Substitutions in a nanobody modelled against a bacterial ThiS family protein

The nanobody covered a largely hydrophobic face of a bacterial ThiS family protein, formed by several strands, their adjoining loops and the C-terminal tail, with arginines along one edge. All structures and binding outcomes described here came from computation, and none was measured.

Target sequence: MKEPVRTTMTVRVRFFAAFRQTFGGKERIFELEEGTTLGRLLERLGDSPARRDEIFAAGEAGKPPALHPHVVVMINGENASARGGWSGELRSGDTVAVFPLMGGG

Starting nanobody sequence: QVQLVESGGGLVQAGGSLRLSCAASGLTISINDMGWFRQAPGKEREFVAAINRGGGTFYADSVKGRFTISRDNSKNTQYLQMNSLKPEDTAVYYCAAFVREPGSLILPKIYWGQGTQVTVSS

Modelled complex:
Amino acid sequence: MKEPVRTTMTVRVRFFAAFRQTFGGKERIFELEEGTTLGRLLERLGDSPARRDEIFAAGEAGKPPALHPHVVVMINGENASARGGWSGELRSGDTVAVFPLMGGG
Amino acid sequence: QVQLVESGGGLVQAGGSLRLSCAASGLTISINDMGWFRQAPGKEREFVAAINRGGGTFYADSVKGRFTISRDNSKNTQYLQMNSLKPEDTAVYYCAAFVREPGSLILPKIYWGQGTQVTVSS
């Protein structure tokens, strides 16, 4: 690890509904390397099988993984796709909101 | 083109009720997750309620027991019944639709309405 210049940023993740229990609170502060994408942050939220299963749909061979169908992600109250979506770089001070609209109907 | 049009906002005394409507065109609400958000001046837009395509409903803690989300698929319209209103409910209320392309890793596209003002006076 090379550290003559620190290149980290701070991002806040807010959890709603059942995710508050899953992630143990209303929010979590992340220290991230500059250049970290939304997708990399979401993968870090899945740091256990249970958490991963809440965020991501079960994978199929030969197909890319996907967010669980009822998971919604916003950055600063707006559409994550307007910030480049999965591959969009986060910025220091961003708030990422994660909603689980899960239910069998 | 997708369009969401809210109506039913207004000025109401604390303890009163309002019913918001969101008429959709360019998408079918019965096959998408739908929701309501609100934004007070100087605050972030916050989640209020959602109804998923299977009919499951979800509410922010601050509105549980007072607000009810519903939809009428024949009119392609969702509703938010707001009872026992408090001054803290004062905000612009936005209809939302969460649309996903099949088989994509891509996050859902969120369509927003124009917003309708709800003002609850004490």
């Amino acid at each position: 690890m090379k550290e003559p210049v620190r290149t980290t940023m701070t991002v806040r993740v807010r959890f709603f509904a059942a995710f508050r229990q899953t992630f143990g609170g209303k929010e979590r502060i992340f220290e991230l390397e500059e250049g970290t994408t939304l997708g990399r942050l979401l993968e870090r939220l899945g740091d256990s099988p249970a958490r991963r299963d809440e965020i991501f749909a079960a994978g199929e061979a030969g197909k890319p993984p996907a967010l669980h169908p009822h998971v919604v992600v916003m950055i600063n109250g707006e559409n994550a796709s307007a910030r480049g979506g999965w591959s969009g770089e986060l910025r220091s001070g961003d708030t990422v909101a994660v909603f689980p609209l899960m239910g069998g109907g | 083109q997708v369009q969401l049009v809210e109506s039913g906002g207004g000025l109401v005394q604390a303890g009163g009720s309002l019913r918001l409507s969101c008429a959709a065109s360019g998408l079918t609400i019965s096959i998408n997750d739908m929701g309501w958000f609100r934004q007070a001046p100087g605050k972030e837009r916050e989640f209020v309620a959602a109804i998923n395509r299977g009919g499951g409903t979800f509410y922010a803690d601050s509105v549980k027991g007072r607000f009810t989300i519903s939809r009428d698929n024949s009119k392609n319209t969702q509703y938010l019944q707001m009872n026992s209103l408090k001054p803290e409910d004062t905000a612009v209320y936005y209809c939302a639709a969460f649309v996903r392309e099949p088989g994509s890793l891509i996050l859902p596209k969120i369509y927003w309405g124009q917003g309708t003002q709800v003002t609850v006076s004490s």

Numbering is sequential along each chain and follows no antibody scheme. Every substitution was made in the nanobody, and each trial was compared with the baseline, the best design up to that point.

Trial 1 made p.Asn52Leu in CDR2, where the asparagine had hydrogen-bonded to the backbone of target Leu101. The result was a large predicted loss, with no reliable pose for the complex. Leucine's side chain cannot form that bond, which may have mattered with the surrounding residues unchanged.

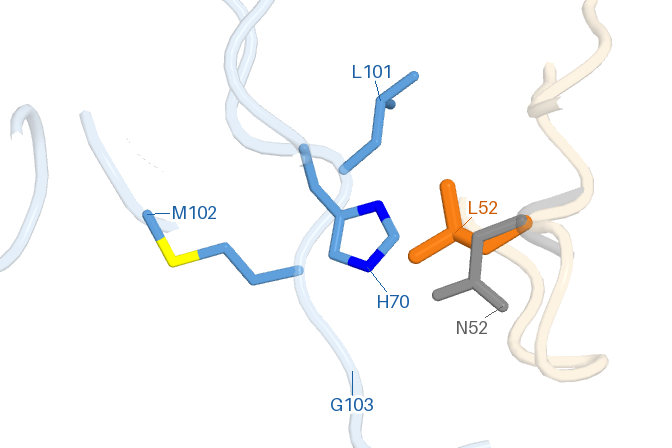
Close-up of p.Asn52Leu laid onto the baseline pose near target His70 and Leu101 to Gly103, with the old side chain gray, the new one orange and target residues blue. Only one of the repeated predictions is pictured each time, with dashes for its possible hydrogen bonds; a bond that most other predictions lack is treated as absent in the text.

Trial 2 combined p.Asp33Ser + p.Phe98Ala + p.Ser104Arg + p.Leu107Ile. In CDR1, Asp33 had hydrogen-bonded to target His70 and touched Leu101. In CDR3, Phe98 had rested on target Val72 and Leu101, Ser104 had grazed Ala66, and Leu107 had met Leu67, Val73 and Gly85. Predicted binding was much weaker, and the model could not place the variant confidently. Losing the phenyl ring was a plausible cause, although no substitution was isolated.

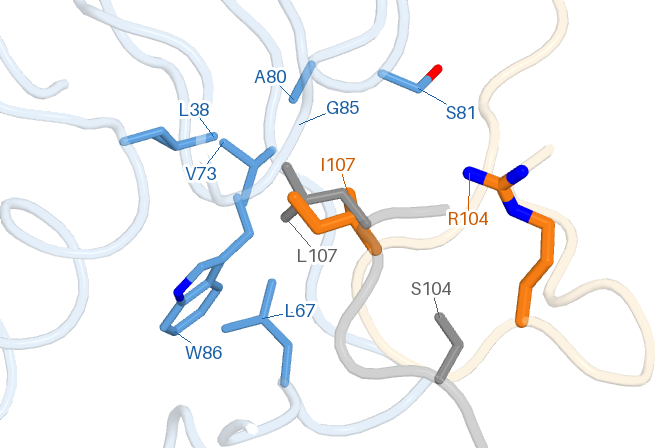
Close-up of p.Ser104Arg + p.Leu107Ile with target Leu67, Val73, Gly85 and Trp86.

Trial 3 introduced p.Phe58Glu in CDR2, replacing a ring that lay against target Leu101 and Met102. The variant was inferior by the score. Glutamate touched target Ala17 instead, and nanobody Leu107 lost contact with target Val73. A charged side chain was probably a poor cover for the two hydrophobic tail residues.

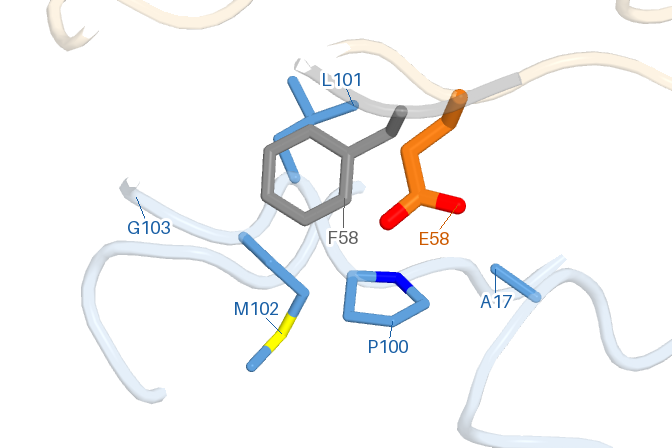
Close-up of p.Phe58Glu with target Ala17, Leu101 and Met102.

Trial 4 joined p.Asn52Leu + p.Phe58Met + p.Ser104Asn + p.Pro108Ile. Asn52 had bonded to the backbone of target Leu101, Phe58 had covered Leu101 and Met102, Ser104 had brushed Ala66, and Pro108 had sat on Val72. The set gave a predicted gain, and all four substitutions entered the baseline. Leu52 and Met58 both packed against target Leu101 and Met102, Asn104 had no stable partner, and Ile108 made only light contacts around target Val72. Nanobody Arg100 lost its bond to the backbone of target Val71. Flexible methionine may have accommodated the leucine that fared poorly alone, but credit could not be assigned to any one substitution.

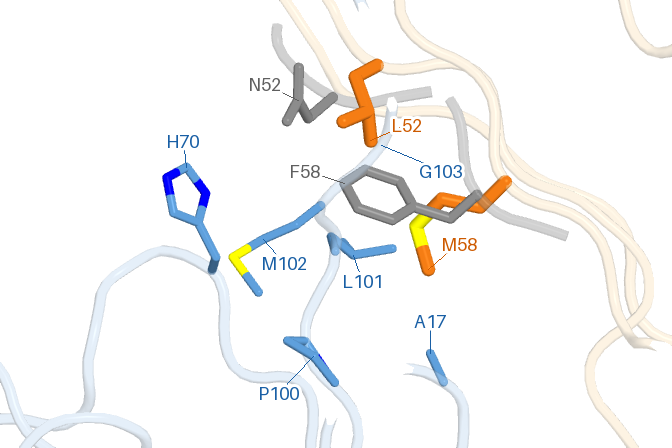
Close-up of p.Asn52Leu + p.Phe58Met with target His70, Leu101 and Met102.

Trial 5 tested p.Leu107Tyr in CDR3, where leucine had contacted target Leu67 and Gly85. The substitution was predicted to boost binding and was retained. Tyrosine lay against target Pro69, while nanobody Leu105 gained contacts with target Ala66 and Trp86 and a backbone-to-backbone hydrogen bond with Leu67. Aromatic rings pack well on proline, and the benefit may also have come from reseating the loop.

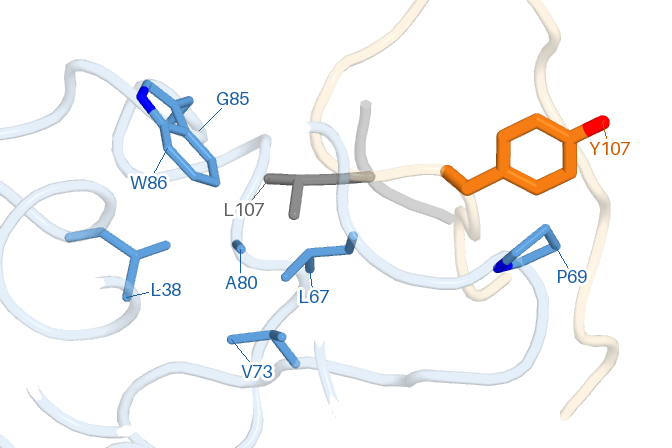
Close-up of p.Leu107Tyr with target Leu67, Pro69, Gly85 and Trp86.

Trial 6 made p.Leu105Ser, at the CDR3 residue that now touched target Ala66 and Trp86 and bonded to Leu67. Predicted binding was essentially unchanged, so the baseline was kept. Serine held no lasting contact, and the salt bridge from nanobody Asp61 to target Arg20 disappeared. The leucine's contacts apparently brought little net benefit.

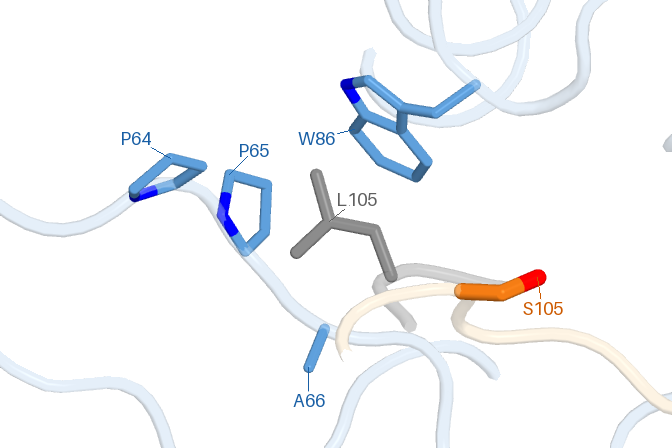
Close-up of p.Leu105Ser with target Ala66 and Trp86.

Trial 7 combined p.Thr57His + p.Ile106Thr + p.Ile108Asn + p.Ile110Leu. Thr57 in CDR2 had skimmed target Gly103 and Gly104. In CDR3, Ile106 had contacted target Leu67, Gly85 and Trp86, Ile108 had met His70 and Val72, and Ile110 had covered Val72, Met74 and Asn79, with a backbone hydrogen bond to Asn79. By the model, the variant was far less likely to bind. His57 remained peripheral, Thr106 kept only target Trp86, Asn108 bonded to the backbone of Val71, and Leu110 lost both Val72 and the hydrogen bond. Reduced hydrophobic coverage probably outweighed the new polar contact, though the individual effects were not separated.

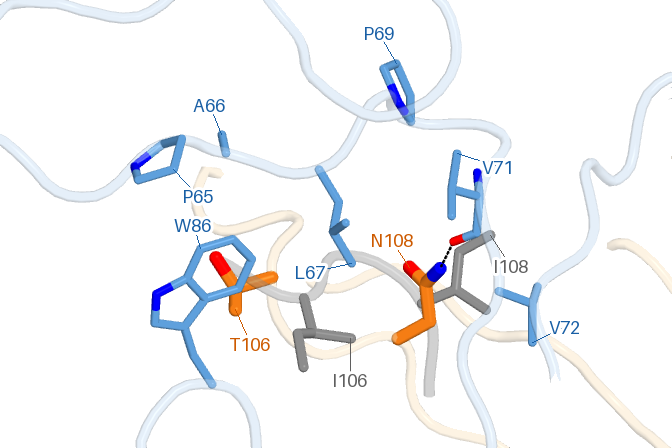
Close-up of p.Ile106Thr + p.Ile108Asn with target Leu67, Val71, Val72 and Trp86.

Trial 8 introduced p.Met58Tyr, where methionine had packed against target Leu101 and Met102. Predicted binding was much weaker, and no dependable pose emerged. As in trial 1, an aromatic residue at nanobody position 58 was paired with Leu52, suggesting that the two crowded each other at the target's tail.

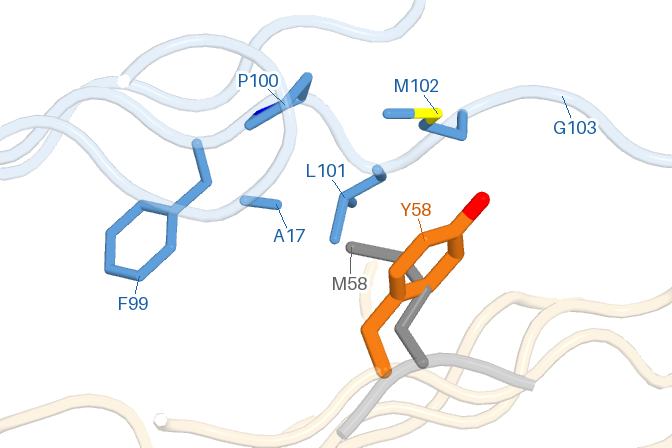
Close-up of p.Met58Tyr with target Ala17, Leu101 and Met102.

Trial 9 tested p.Ile106Leu, replacing the isoleucine that touched target Leu67, Gly85 and Trp86. A predicted loss followed. Leucine kept target Leu67 and Trp86 but exchanged Gly85 for Ala66. Since the two side chains are isomers, shape was the likely explanation, with isoleucine's branch near the backbone perhaps suiting the loop better.

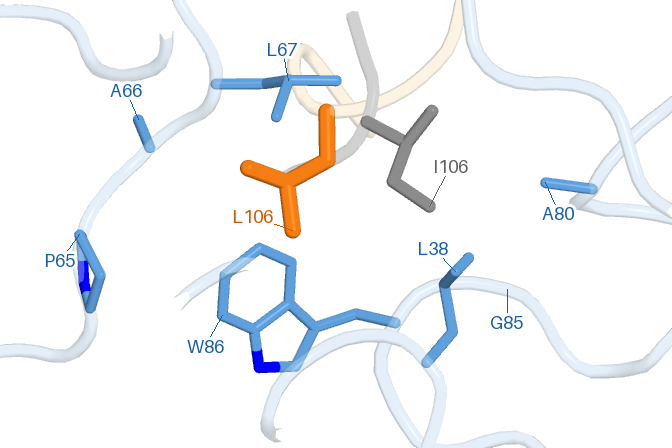
Close-up of p.Ile106Leu with target Ala66, Leu67, Gly85 and Trp86.

Trial 10 made p.Leu105Gly, removing the side chain that met target Ala66 and Trp86 at a residue whose backbone bonded to Leu67. The variant was superior by the score and became the baseline. Glycine only grazed target Leu67 and Trp86. In the framework, nanobody Glu44 moved from target Thr95 to Arg14, the Arg45 backbone bonded to Arg14, and Phe47 shifted from target Phe99 to Phe16. Because serine had been neutral here, glycine's backbone freedom was a likelier explanation than small size alone.

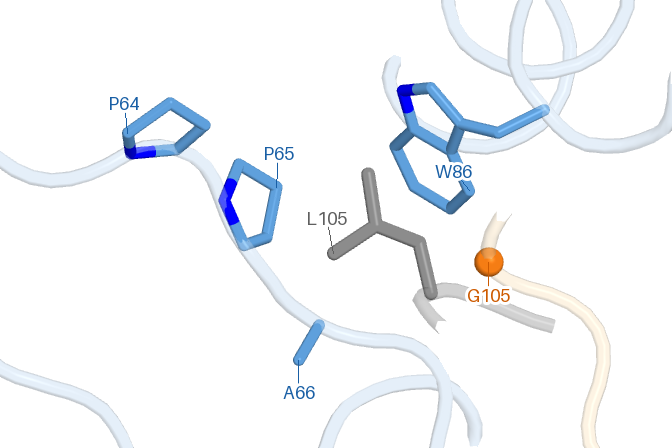
Close-up of p.Leu105Gly with target Ala66 and Trp86.

Trial 11 introduced p.Leu52Phe, where leucine had lain against target Leu101 and Met102. It was predicted to diminish binding sharply. The ring kept both partners and reached target Gly103 and Gly104, but nanobody Glu44 and Arg45 lost their interactions with target Arg14, including a salt bridge. The added bulk may have tilted the nanobody away from that distant anchor.

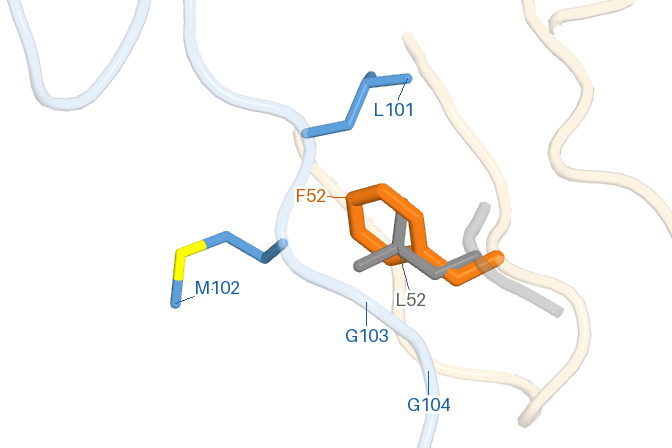
Close-up of p.Leu52Phe with target Leu101, Met102, Gly103 and Gly104.

Trial 12 tested p.Ile110Thr. The isoleucine had covered target Val72 and Met74 and bonded through its backbone to Asn79. The variant was far inferior by the score and could not be positioned reliably. Threonine keeps the branching but is shorter and polar, so it probably covered this hydrophobic strand poorly.

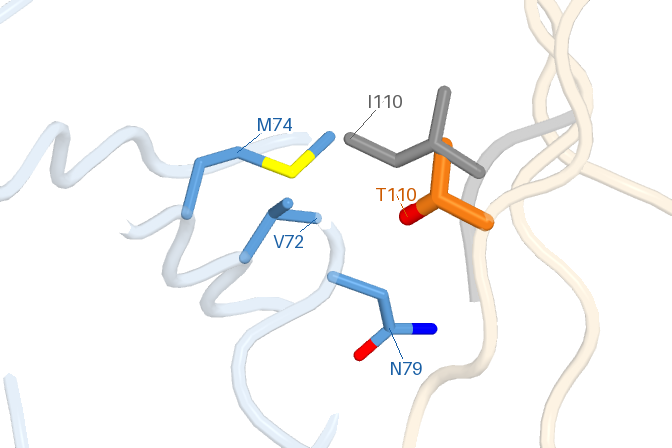
Close-up of p.Ile110Thr with target Val72, Met74 and Asn79.

Trial 13 made p.Phe98Ser, at a ring that contacted target Val72, Phe99 and Leu101. The predicted loss was large, and the binding pose became uncertain. A small polar side chain would be expected to leave a gap among these three hydrophobic residues.

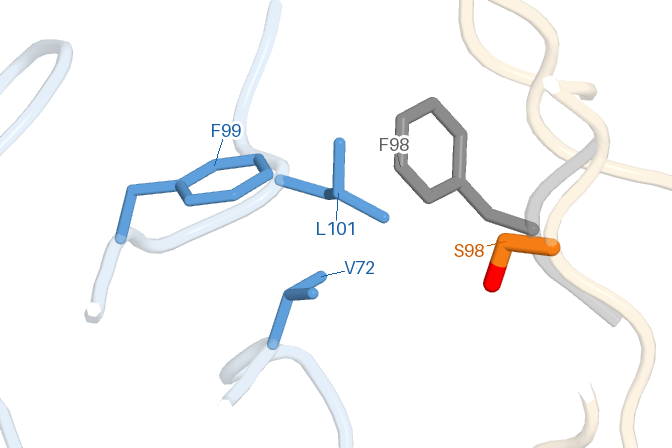
Close-up of p.Phe98Ser laid onto the baseline pose near target Val72, Phe99 and Leu101.

Trial 14 joined p.Leu52Val + p.Gly56Pro + p.Phe98Tyr + p.Gly105Ser. Leu52 had contacted target Leu101 and Met102, and Phe98 had met Val72, Phe99 and Leu101. Gly56 in CDR2 had brushed target Gly104, as Gly105 had target Leu67 and Trp86. The model rated binding much less likely and gave no trustworthy pose. Shortening the leucine, burying a hydroxyl or restricting either loop could each have contributed.

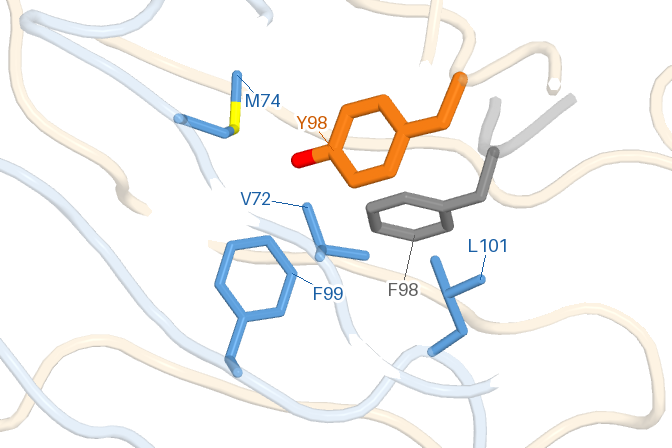
Close-up of p.Phe98Tyr with target Val72, Met74, Phe99 and Leu101.

Trial 15 combined p.Asp33Tyr + p.Thr57Leu + p.Phe98Tyr + p.Ile106Leu. Asp33 had touched target Leu101, Thr57 had skimmed Gly103 and Gly104, Phe98 had covered Val72, Phe99 and Leu101, and Ile106 now rested on Ala80 and Gly85. Predicted binding was far weaker, with no settled pose. Tyr98 was shared with trial 14 but was not tested alone, and Leu106 had already scored unfavorably on an earlier baseline, so the cause remained unresolved.

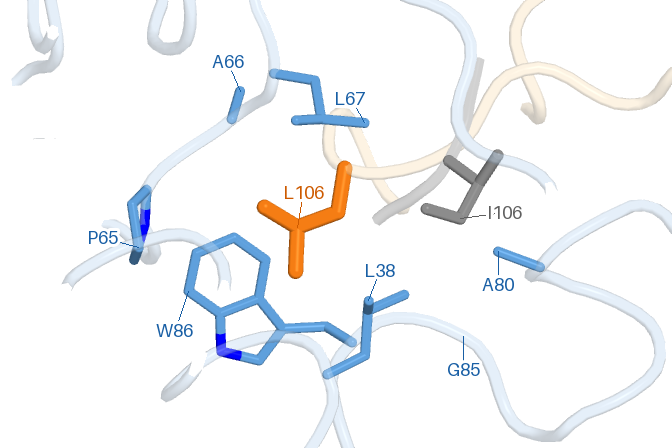
Close-up of p.Ile106Leu with target Leu67, Ala80, Gly85 and Trp86.

Trial 16 introduced p.Tyr107Phe, removing the hydroxyl from a ring that lay on target Leu67 and Pro69. The substitution was predicted to diminish binding. Phenylalanine left target Pro69 for a pocket lined by Leu38, Leu42, Leu67, Val73, Ala80, Gly85 and Trp86. Nanobody Asn104 lost its contact with target Gly84 and its backbone bond with Trp86. Tyrosine's hydroxyl may have kept the ring at the surface, preserving a loop arrangement worth more than the extra burial.

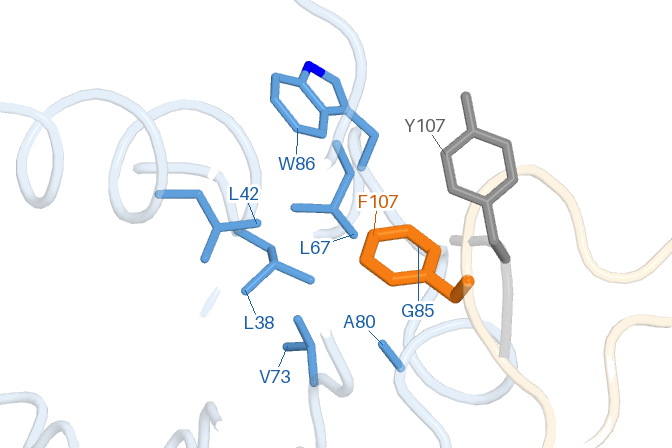
Close-up of p.Tyr107Phe with target Leu38, Leu42, Leu67, Val73 and Trp86.

The best design was that of trial 10, carrying p.Asn52Leu + p.Phe58Met + p.Ser104Asn + p.Leu105Gly + p.Leu107Tyr + p.Pro108Ile. Its predicted binding was far stronger than that of the starting nanobody, and its interface was modelled with confidence.

Final nanobody sequence: QVQLVESGGGLVQAGGSLRLSCAASGLTISINDMGWFRQAPGKEREFVAAILRGGGTMYADSVKGRFTISRDNSKNTQYLQMNSLKPEDTAVYYCAAFVREPGNGIYIKIYWGQGTQVTVSS

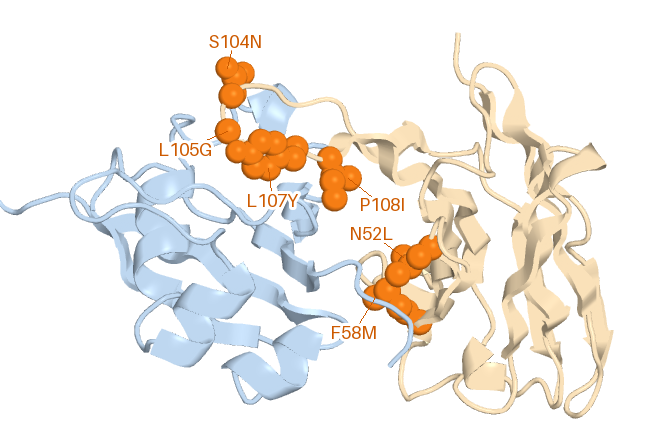
The whole final complex, with the target pale blue, the nanobody pale orange and side chains that differ from the start as orange spheres.

Overall, the predictions favored close hydrophobic coverage of target Val72, Met74, Phe99 and Leu101. Nanobody Phe98 and Ile110 were central, and a small polar residue at either position brought a large predicted loss. Ile108 and framework Phe37 and Trp112 completed that cover. Target Leu101 and Met102 were best served by the medium-sized, nonaromatic pair Leu52 and Met58.

Along the target's loops, the predictions favored glycine at nanobody position 105, isoleucine at 106 and tyrosine at 107, with backbone hydrogen bonds from Asn104 and Ile110 to target Trp86 and Asn79. Framework Glu44 and Glu46 supplied salt bridges to the edge formed by target Arg12, Arg14 and Arg20, although neither was varied. The predictions argued against a negative charge at nanobody position 58, added aromatic bulk at 52 or 58, and deeper burial at 107 that cost the loop a backbone hydrogen bond.